# A nanobody against an Icd-like protein

The surface this nanobody covers combines an exposed strand, a helix with a largely nonpolar face, and the loop that follows the helix. It belongs to a host cell division inhibitor Icd-like protein from Enterobacterales. All structures and binding effects described here are computed predictions, not measurements.

Target sequence: MAYSHSTQTRPEKTYQWRFLALNRSDMSAKCCRVSVEALTEHDARMVLAPFFILSFAGRLPVPEVANV

Starting nanobody: QVQLQESGGGLVQAGGSLRLSCAASGTILGIIPSGWYRQAPGKERELVASILGETLTYYADSVKGRFTISRDNAKNTVYLQMNSLKPEDTAVYYCAVLIPRSPSSGPAKLYWGQGTQVTVSS

Predicted structure:
């Protein structure tokens, strides 16, 4: 029996990161819902935050295989 | 199917310039958010510059006035012109794009390039 020692890091699975988003360029615009598939909430926020004010609205799993 | 090909990194002396390119295939970059991010050893990945649509841009304070993001839709490519480079700009630079799916089929997906090393010597 081989002993193995490996570093376990966070899963490589992506999630749907859902936000309510308000357009920074037009504060009179209606708030909208946006969803981003990404590894982390941080990544999803980094991409959107320059252009939107974001309020977290959920994390959903992303199925790996269609029809499962 | 979506691929991002980064190029233009390398070694440069302080005060020098580099132009990074991120060529996309399998998608059209038109209105989607695209950006350049960087990660230095031991630090978290940070936003450097981003572009939405034709004209809306954002720059981190540390690069404002020195770096310029642009997009050439005919070549489906996003660029980062980096001028007046400093040793603290040394990092791996990543291109990232947020690709929408059809409005009813699911969330937009975030894609990353492989990264290109930029090293600024003093």
């Amino acid at each position: 029996m081989a002993y193995s020692h490996s570093t376990q890091t966070r899963p490589e699975k992506t999630y749907q990161w859902r936000f309510l988003a308000l357009n920074r360029s037009d504060m009179s615009a209606k708030c909208c819902r946006v969803s981003v598939e990404a590894l982390t909430e941080h990544d999803a926020r980094m991409v959107l935050a320059p252009f939107f004010i974001l309020s977290f609205a959920g994390r959903l799993p992303v199925p790996e295989v269609a029809n499962v | 199917q979506v691929q991002l090909q980064e190029s233009g990194g390398g070694l440069v002396q302080a005060g020098g310039s580099l132009r990074l390119s991120c060529a996309a295939s399998g998608t059209i970059l038109g209105i989607i958010p695209s950006g350049w991010y960087r990660q230095a050893p031991g630090k978290e990945r940070e936003l450097v510059a981003s572009i939405l649509g034709e004209t809306l841009t954002y720059y981190a304070d540390s690069v404002k006035g020195r770096f310029t993001i642009s997009r050439d839709n005919a070549k489906n490519t996003v660029y980062l012109q980096m001028n007046s480079l400093k040793p603290e700009d040394t990092a791996v630079y990543y291109c990232a794009v947020l690709i929408p799916r059809s409005p009813s089929s699911g969330p937009a997906k975030l894609y990353w390039g492989q990264g290109t090393q930029v090293t600024v010597s003093s």

Numbering is sequential along each chain, with no antibody scheme. The binder's CDR3 runs beside target strand residues S35 to E37 and reaches V47 on the helix. Framework residues Y37 and W112 meet target M46, while framework L47 and CDR2 cover the target loop at P50 and F51. Each mutant is compared with the parent sequence, meaning the best design so far.

## CDR2 at the loop, CDR3 at the strand and helix

The first mutant, L to Q at position 56, weakens predicted affinity. In the parent sequence, this CDR2 leucine rests against target F51. The mutant cannot be placed reliably on the target, so we can only infer that glutamine makes a poorer partner for the ring.

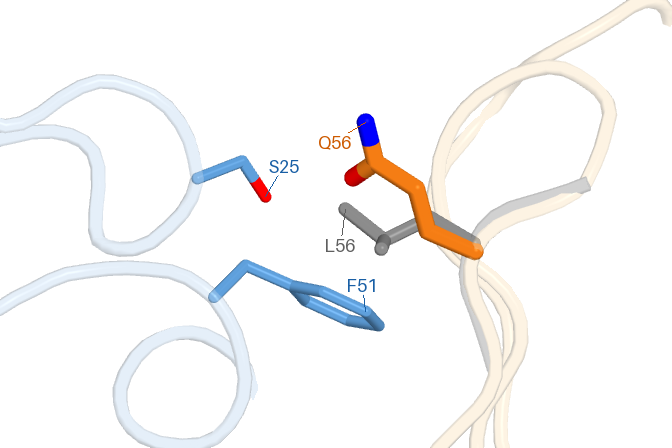
L to Q at position 56, overlaid on the parent pose, with the old side chain gray, the new one orange, and target S25 and F51 blue. These views use one predicted model apiece and draw its polar contacts as dashes; the discussion ignores those that don't recur across predictions.

The predicted effect of L to F at position 98 is negative. This CDR3 leucine touches target V36 and V47, bridging strand and helix. No dependable pose emerges with phenylalanine, whose rigid ring may fit that space badly.

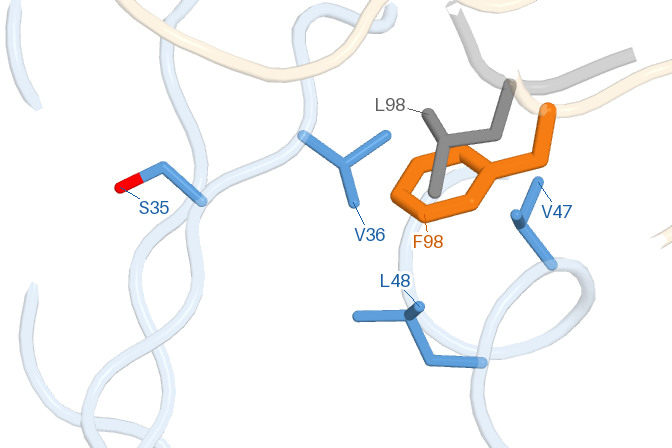
L to F at position 98, with target S35, V36, V47 and L48.

Next we examine S to V at position 50 together with I to F at position 51, and the computed result is a loss. Binder S50 lies against target F51, which binder I51 only grazes. The mutant's placement is uncertain, and this pair cannot tell us which substitution is responsible.

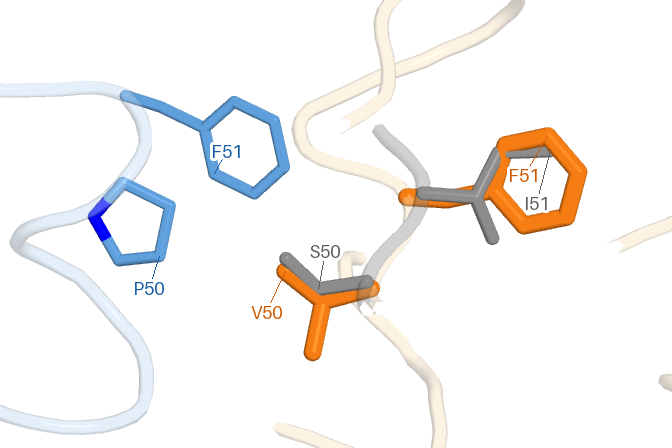
S to V at position 50 and I to F at position 51, overlaid on the parent pose beside target P50 and F51.

For L to K at position 110, the predicted verdict is strongly detrimental. Binder L110 makes a backbone hydrogen bond with target E37 and nestles against A38, D43 and V47. Lysine yields no trustworthy complex. Despite the acidic D43 nearby, the site seems to need leucine's branched, nonpolar shape.

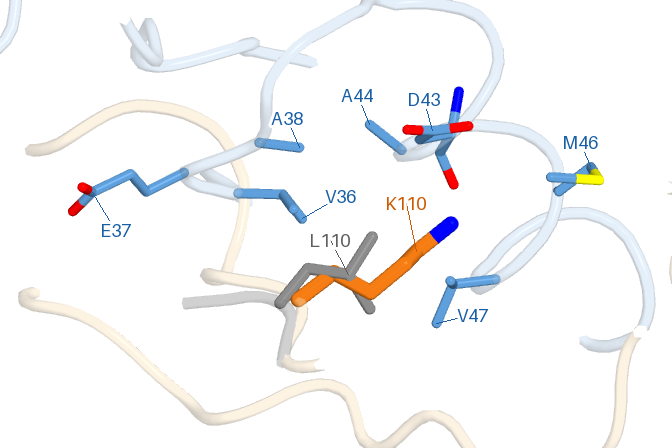
L to K at position 110, overlaid on the parent pose near target E37, A38, D43 and V47.

Given S to I at position 50, we expect diminished binding. Serine sits against target F51, and with isoleucine the binding geometry is unresolved. A greasy side chain beside an aromatic ring sounds attractive, but this one may be too bulky or may miss the hydroxyl.

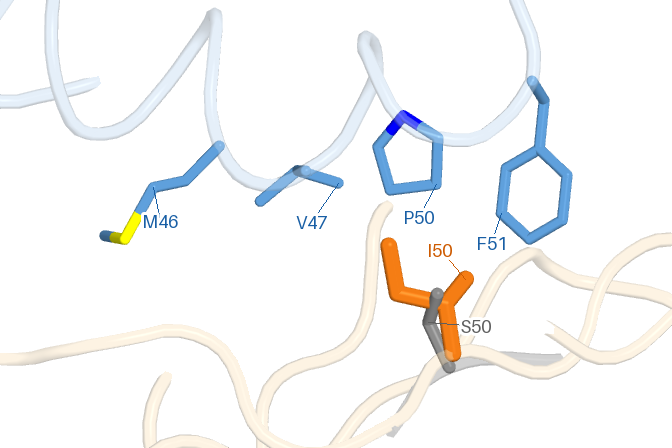
S to I at position 50, overlaid on the parent pose near target V47, P50 and F51.

Combining I to Y at position 51 with L to F at position 110 lowers predicted affinity. Binder I51 hardly reaches target F51, whereas L110 contacts both strand and helix. That makes position 110 the likelier cause, though the substitutions are not separated and there is no reliable pose to inspect.

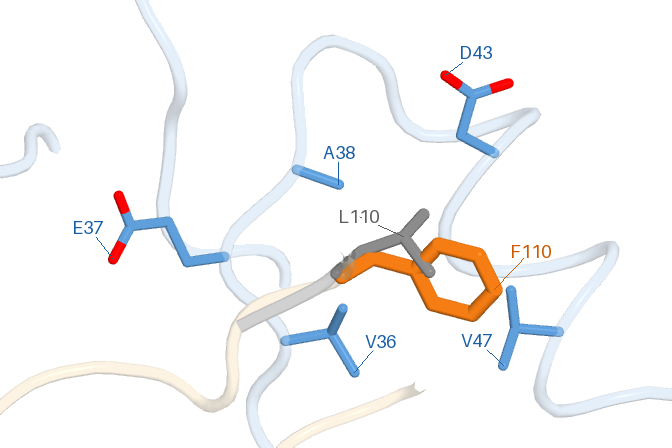
L to F at position 110, overlaid on the parent pose near target A38, D43 and V47.

The modelled effect of L to W at position 56 is negative. Tryptophan could in principle stack on target F51, where leucine now lies, but no convincing arrangement appears. More nonpolar surface is apparently not enough here.

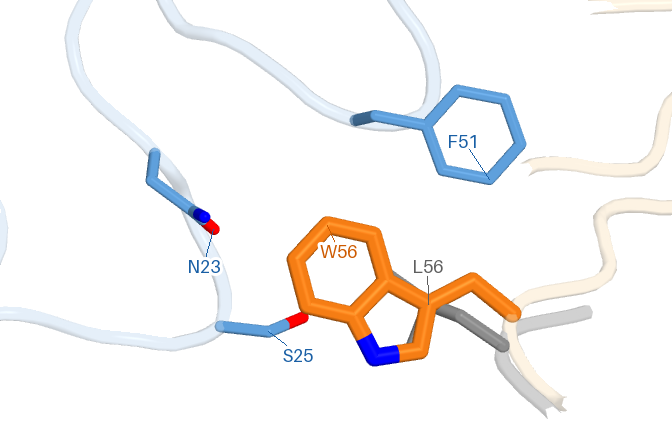
L to W at position 56, with target N23, S25 and F51.

Turning to K to Y at position 109, we find a predicted loss against the parent sequence. The lysine lies along target E37 and forms a salt bridge with it. The mutant's pose is uncertain, but tyrosine cannot supply that charge pairing, which plausibly explains the cost.

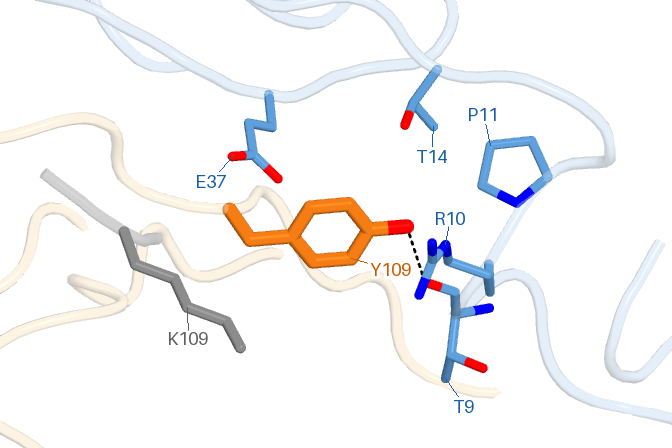
K to Y at position 109, with target R10, T14 and E37.

For S to A at position 50, the computed verdict is detrimental. Serine's contact with target F51 gives way to an unsettled pose. Since alanine is smaller, crowding cannot be the whole story at this position, and the hydroxyl itself may matter.

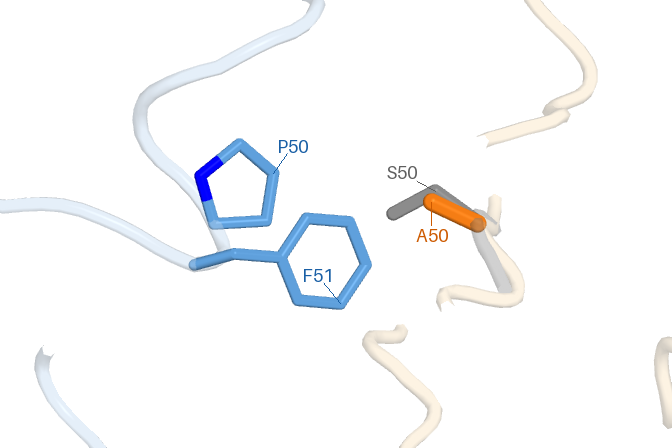
S to A at position 50, overlaid on the parent pose beside target P50 and F51.

## The strand pairing and the neighboring helix face

Given A to L at position 108, we expect improved binding. Both residues make backbone hydrogen bonds with target S35 and E37. Elsewhere, binder R101 gains contact with target E37, and binder P107 loses contact with target V36. CDR3 may settle differently, though the contacts do not clearly explain the gain. This mutant becomes the parent sequence.

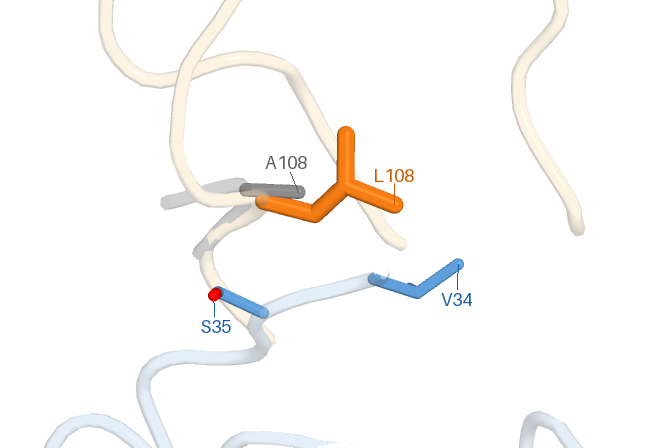
A to L at position 108, with target V34 and S35.

On this new background, L to F at position 98 greatly weakens predicted affinity. The leucine fits among target V36, V47 and L48, while phenylalanine again leaves the complex poorly defined. Losses on both backgrounds suggest a space that suits leucine's shape better than a ring.

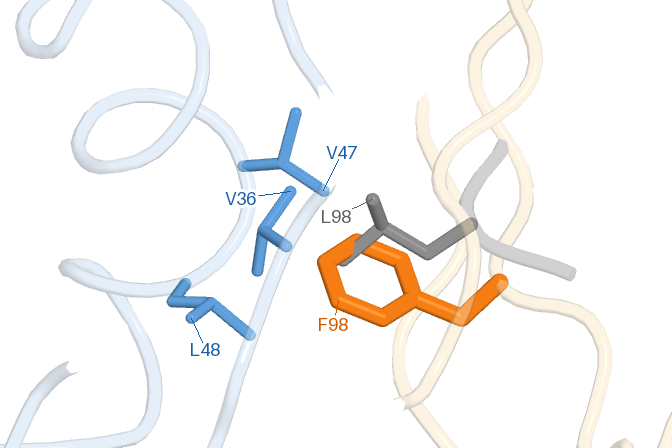
L to F at position 98, with target V36, V47 and L48.

The predicted effect of S to Y at position 50 is strongly negative. Where serine tucks against target F51, there is probably too little room for tyrosine, although no reliable structure confirms a clash.

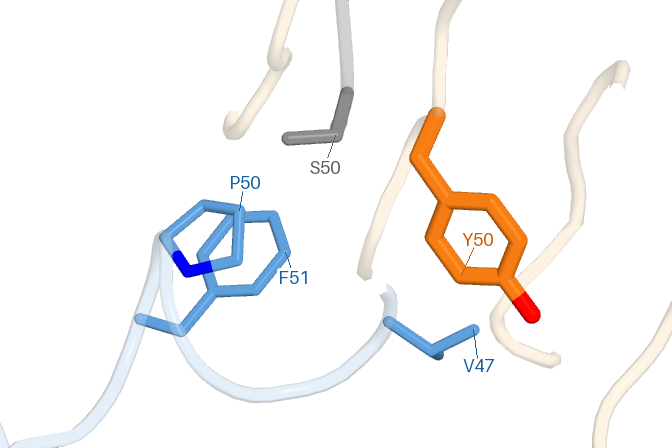
S to Y at position 50, with target V47, P50 and F51.

When we examine L to G at position 110, the computed result is a large loss. Glycine could still offer a backbone hydrogen bond to target E37, but has no side chain to cover A38, D43 and V47, and no credible pose results. Lost packing and a floppier backbone are both plausible causes.

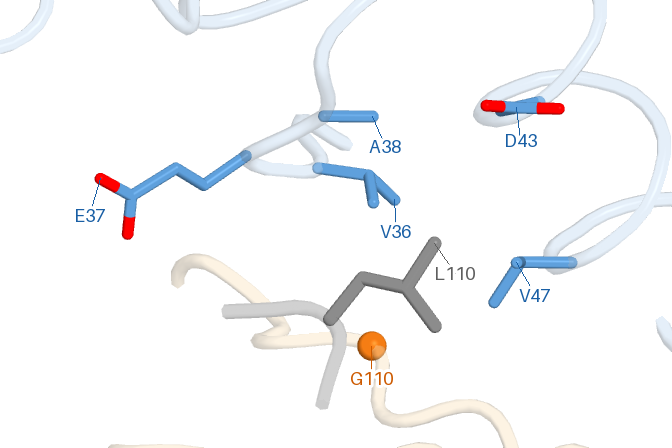
L to G at position 110, with target E37, A38, D43 and V47.

## Around target F51 and V47

For L to R at position 56 together with R to L at position 101, the predicted verdict is beneficial. Binder R56 keeps the contact with target F51 and adds hydrogen bonds to N23 and S25. Binder L101 still touches target E37 but gives up the salt bridge that arginine makes there, and binder P107 loses its E37 contact.

Arginine's long stem and polar tip may combine packing and reach in a way that glutamine and tryptophan cannot at position 56. Neither substitution is tested alone, however, so the credit belongs to the pair. Both enter the parent sequence.

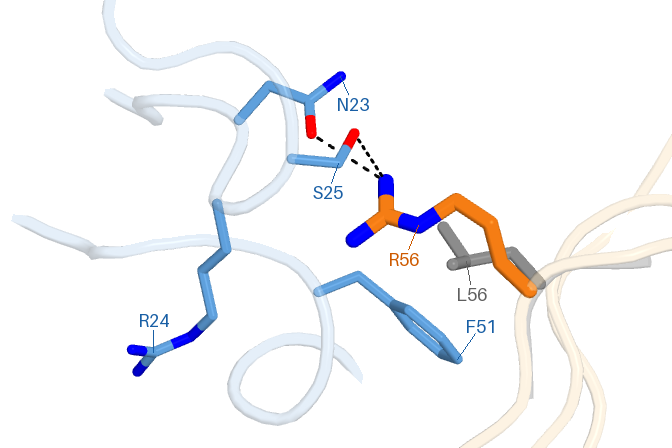
L to R at position 56, with target N23, R24, S25 and F51.

Given S to N at position 50, expected binding is diminished. Asparagine preserves the contact with target F51 and even adds a hydrogen bond to the backbone of V47, so the contacts do not explain the loss. Perhaps accommodating the larger amide costs more than the bond returns.

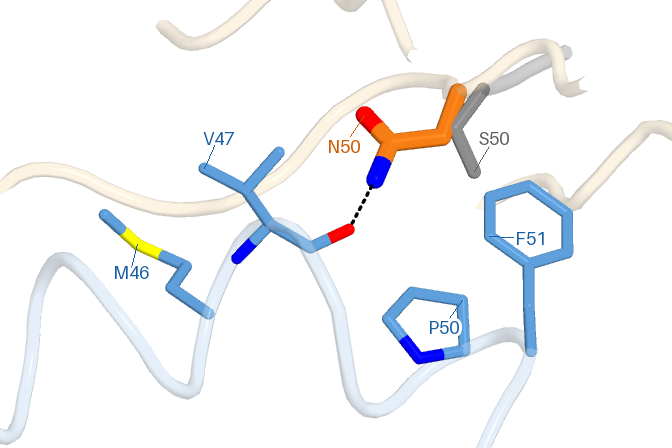
S to N at position 50, with target M46, V47, P50 and F51.

Substituting A to F at position 96 reduces predicted affinity. Alanine only brushes target V47, whereas phenylalanine packs against it. Binder R45 gains a salt bridge to target D43, and binder L47 and W112 gain contacts with target M46 and D43, respectively. However, binder Y37 loses target V47, so the ring may displace useful packing. Added contacts do not guarantee a better design.

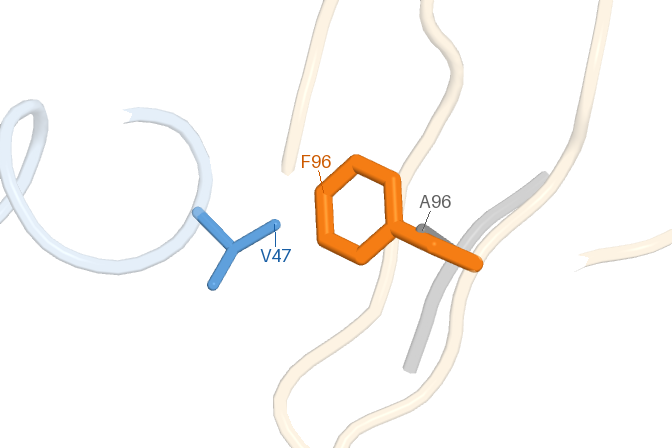
A to F at position 96, with target V47.

The modelled effect of P to L at position 33 is positive. This CDR1 proline has no consistent contact with the target, but leucine reaches both V47 and F51. Binder Y58 also gains contact with target F51. Leucine probably fills out the nonpolar patch between helix and loop, and it is carried into the parent sequence.

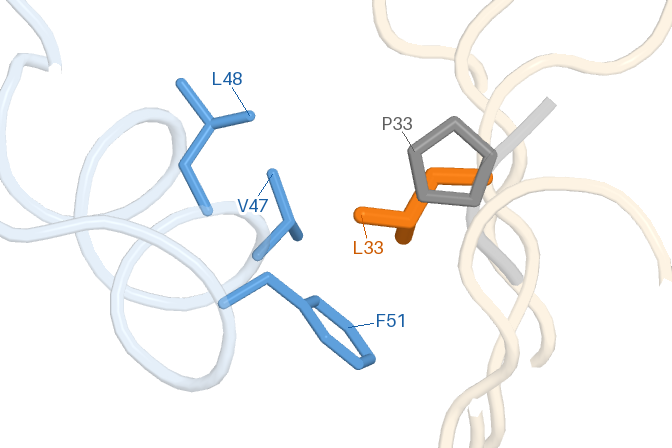
P to L at position 33, with target V47, L48 and F51.

Examining L to I at position 52 together with Y to H at position 58, we find predicted binding roughly level with the parent sequence. Binder residue 52 still meets target F51 and F52, and residue 58 still covers P50 and F51. An isomer and another flat ring seem to do the same jobs. Neither is carried forward.

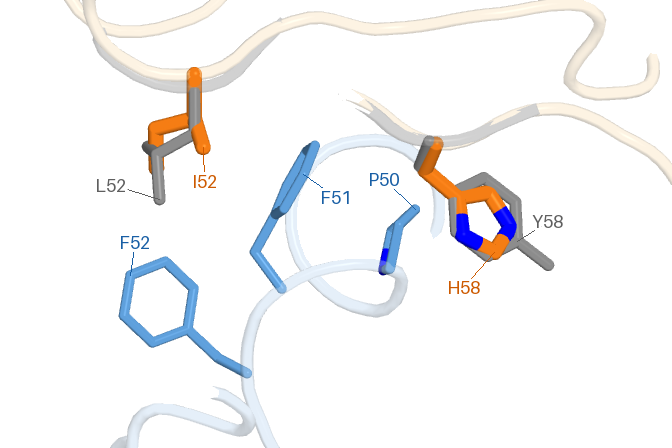
L to I at position 52 and Y to H at position 58, with target P50, F51 and F52.

For T to V at position 57, the computed verdict is essentially neutral. These similarly shaped residues both just skim target F51, so trading a hydroxyl for a methyl group probably changes little at the interface. The parent sequence keeps threonine.

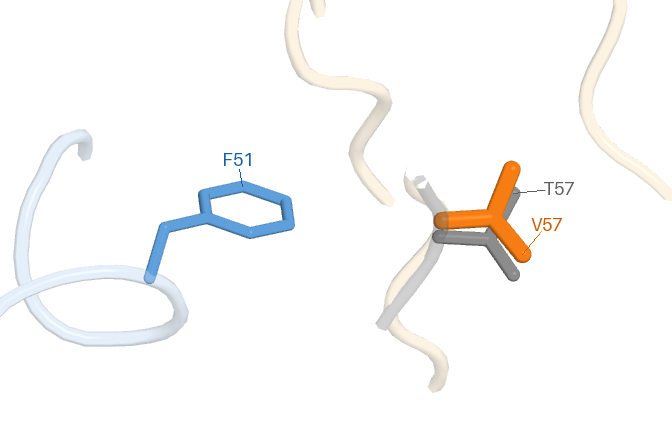
T to V at position 57, with target F51.

## The interface as a whole

The best design carries P to L at position 33, L to R at position 56, R to L at position 101 and A to L at position 108. It is predicted to bind far better than the starting nanobody, with a confidently modelled interface.

Final sequence: QVQLQESGGGLVQAGGSLRLSCAASGTILGIILSGWYRQAPGKERELVASILGETRTYYADSVKGRFTISRDNAKNTVYLQMNSLKPEDTAVYYCAVLIPLSPSSGPLKLYWGQGTQVTVSS

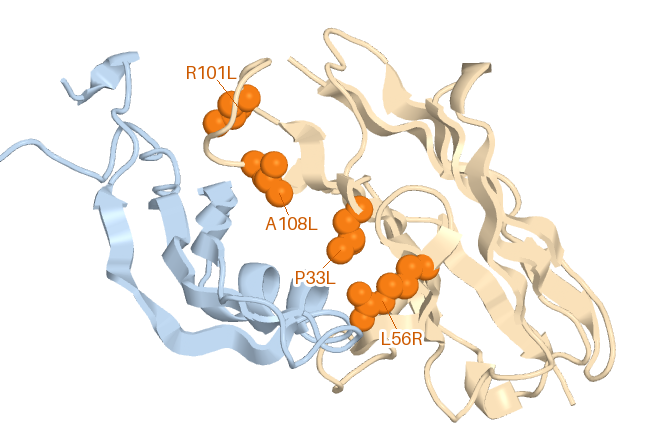
The final complex, with the target pale blue, the binder pale orange, and side chains that differ from the start as orange spheres.

Along the target strand, the predictions favor backbone pairing from binder positions 108 and 110, with leucine preferred to alanine at 108. They favor leucines at binder positions 98 and 110 to cover the surface around target V47, while framework Y37 and W112 lie against the helix. Lysine is preferred to tyrosine at binder position 109, although the final model shows it touching target E37 without the original salt bridge.

Around target P50 and F51, the predictions favor leucine at binder position 33 and a small, polar serine at 50, and they accept a branched aliphatic residue at 52 with a flat ring at 58. Arginine at 56, which reaches target N23 and S25, is favored in company with leucine at 101.

The predictions argue against phenylalanine at binder positions 96 and 98, lysine or glycine at 110, glutamine or tryptophan at 56, and every replacement tried for S50. Overall, they favor keeping the closely fitted side chains and extending coverage of the target's nonpolar patch with leucine, while avoiding new bulky rings.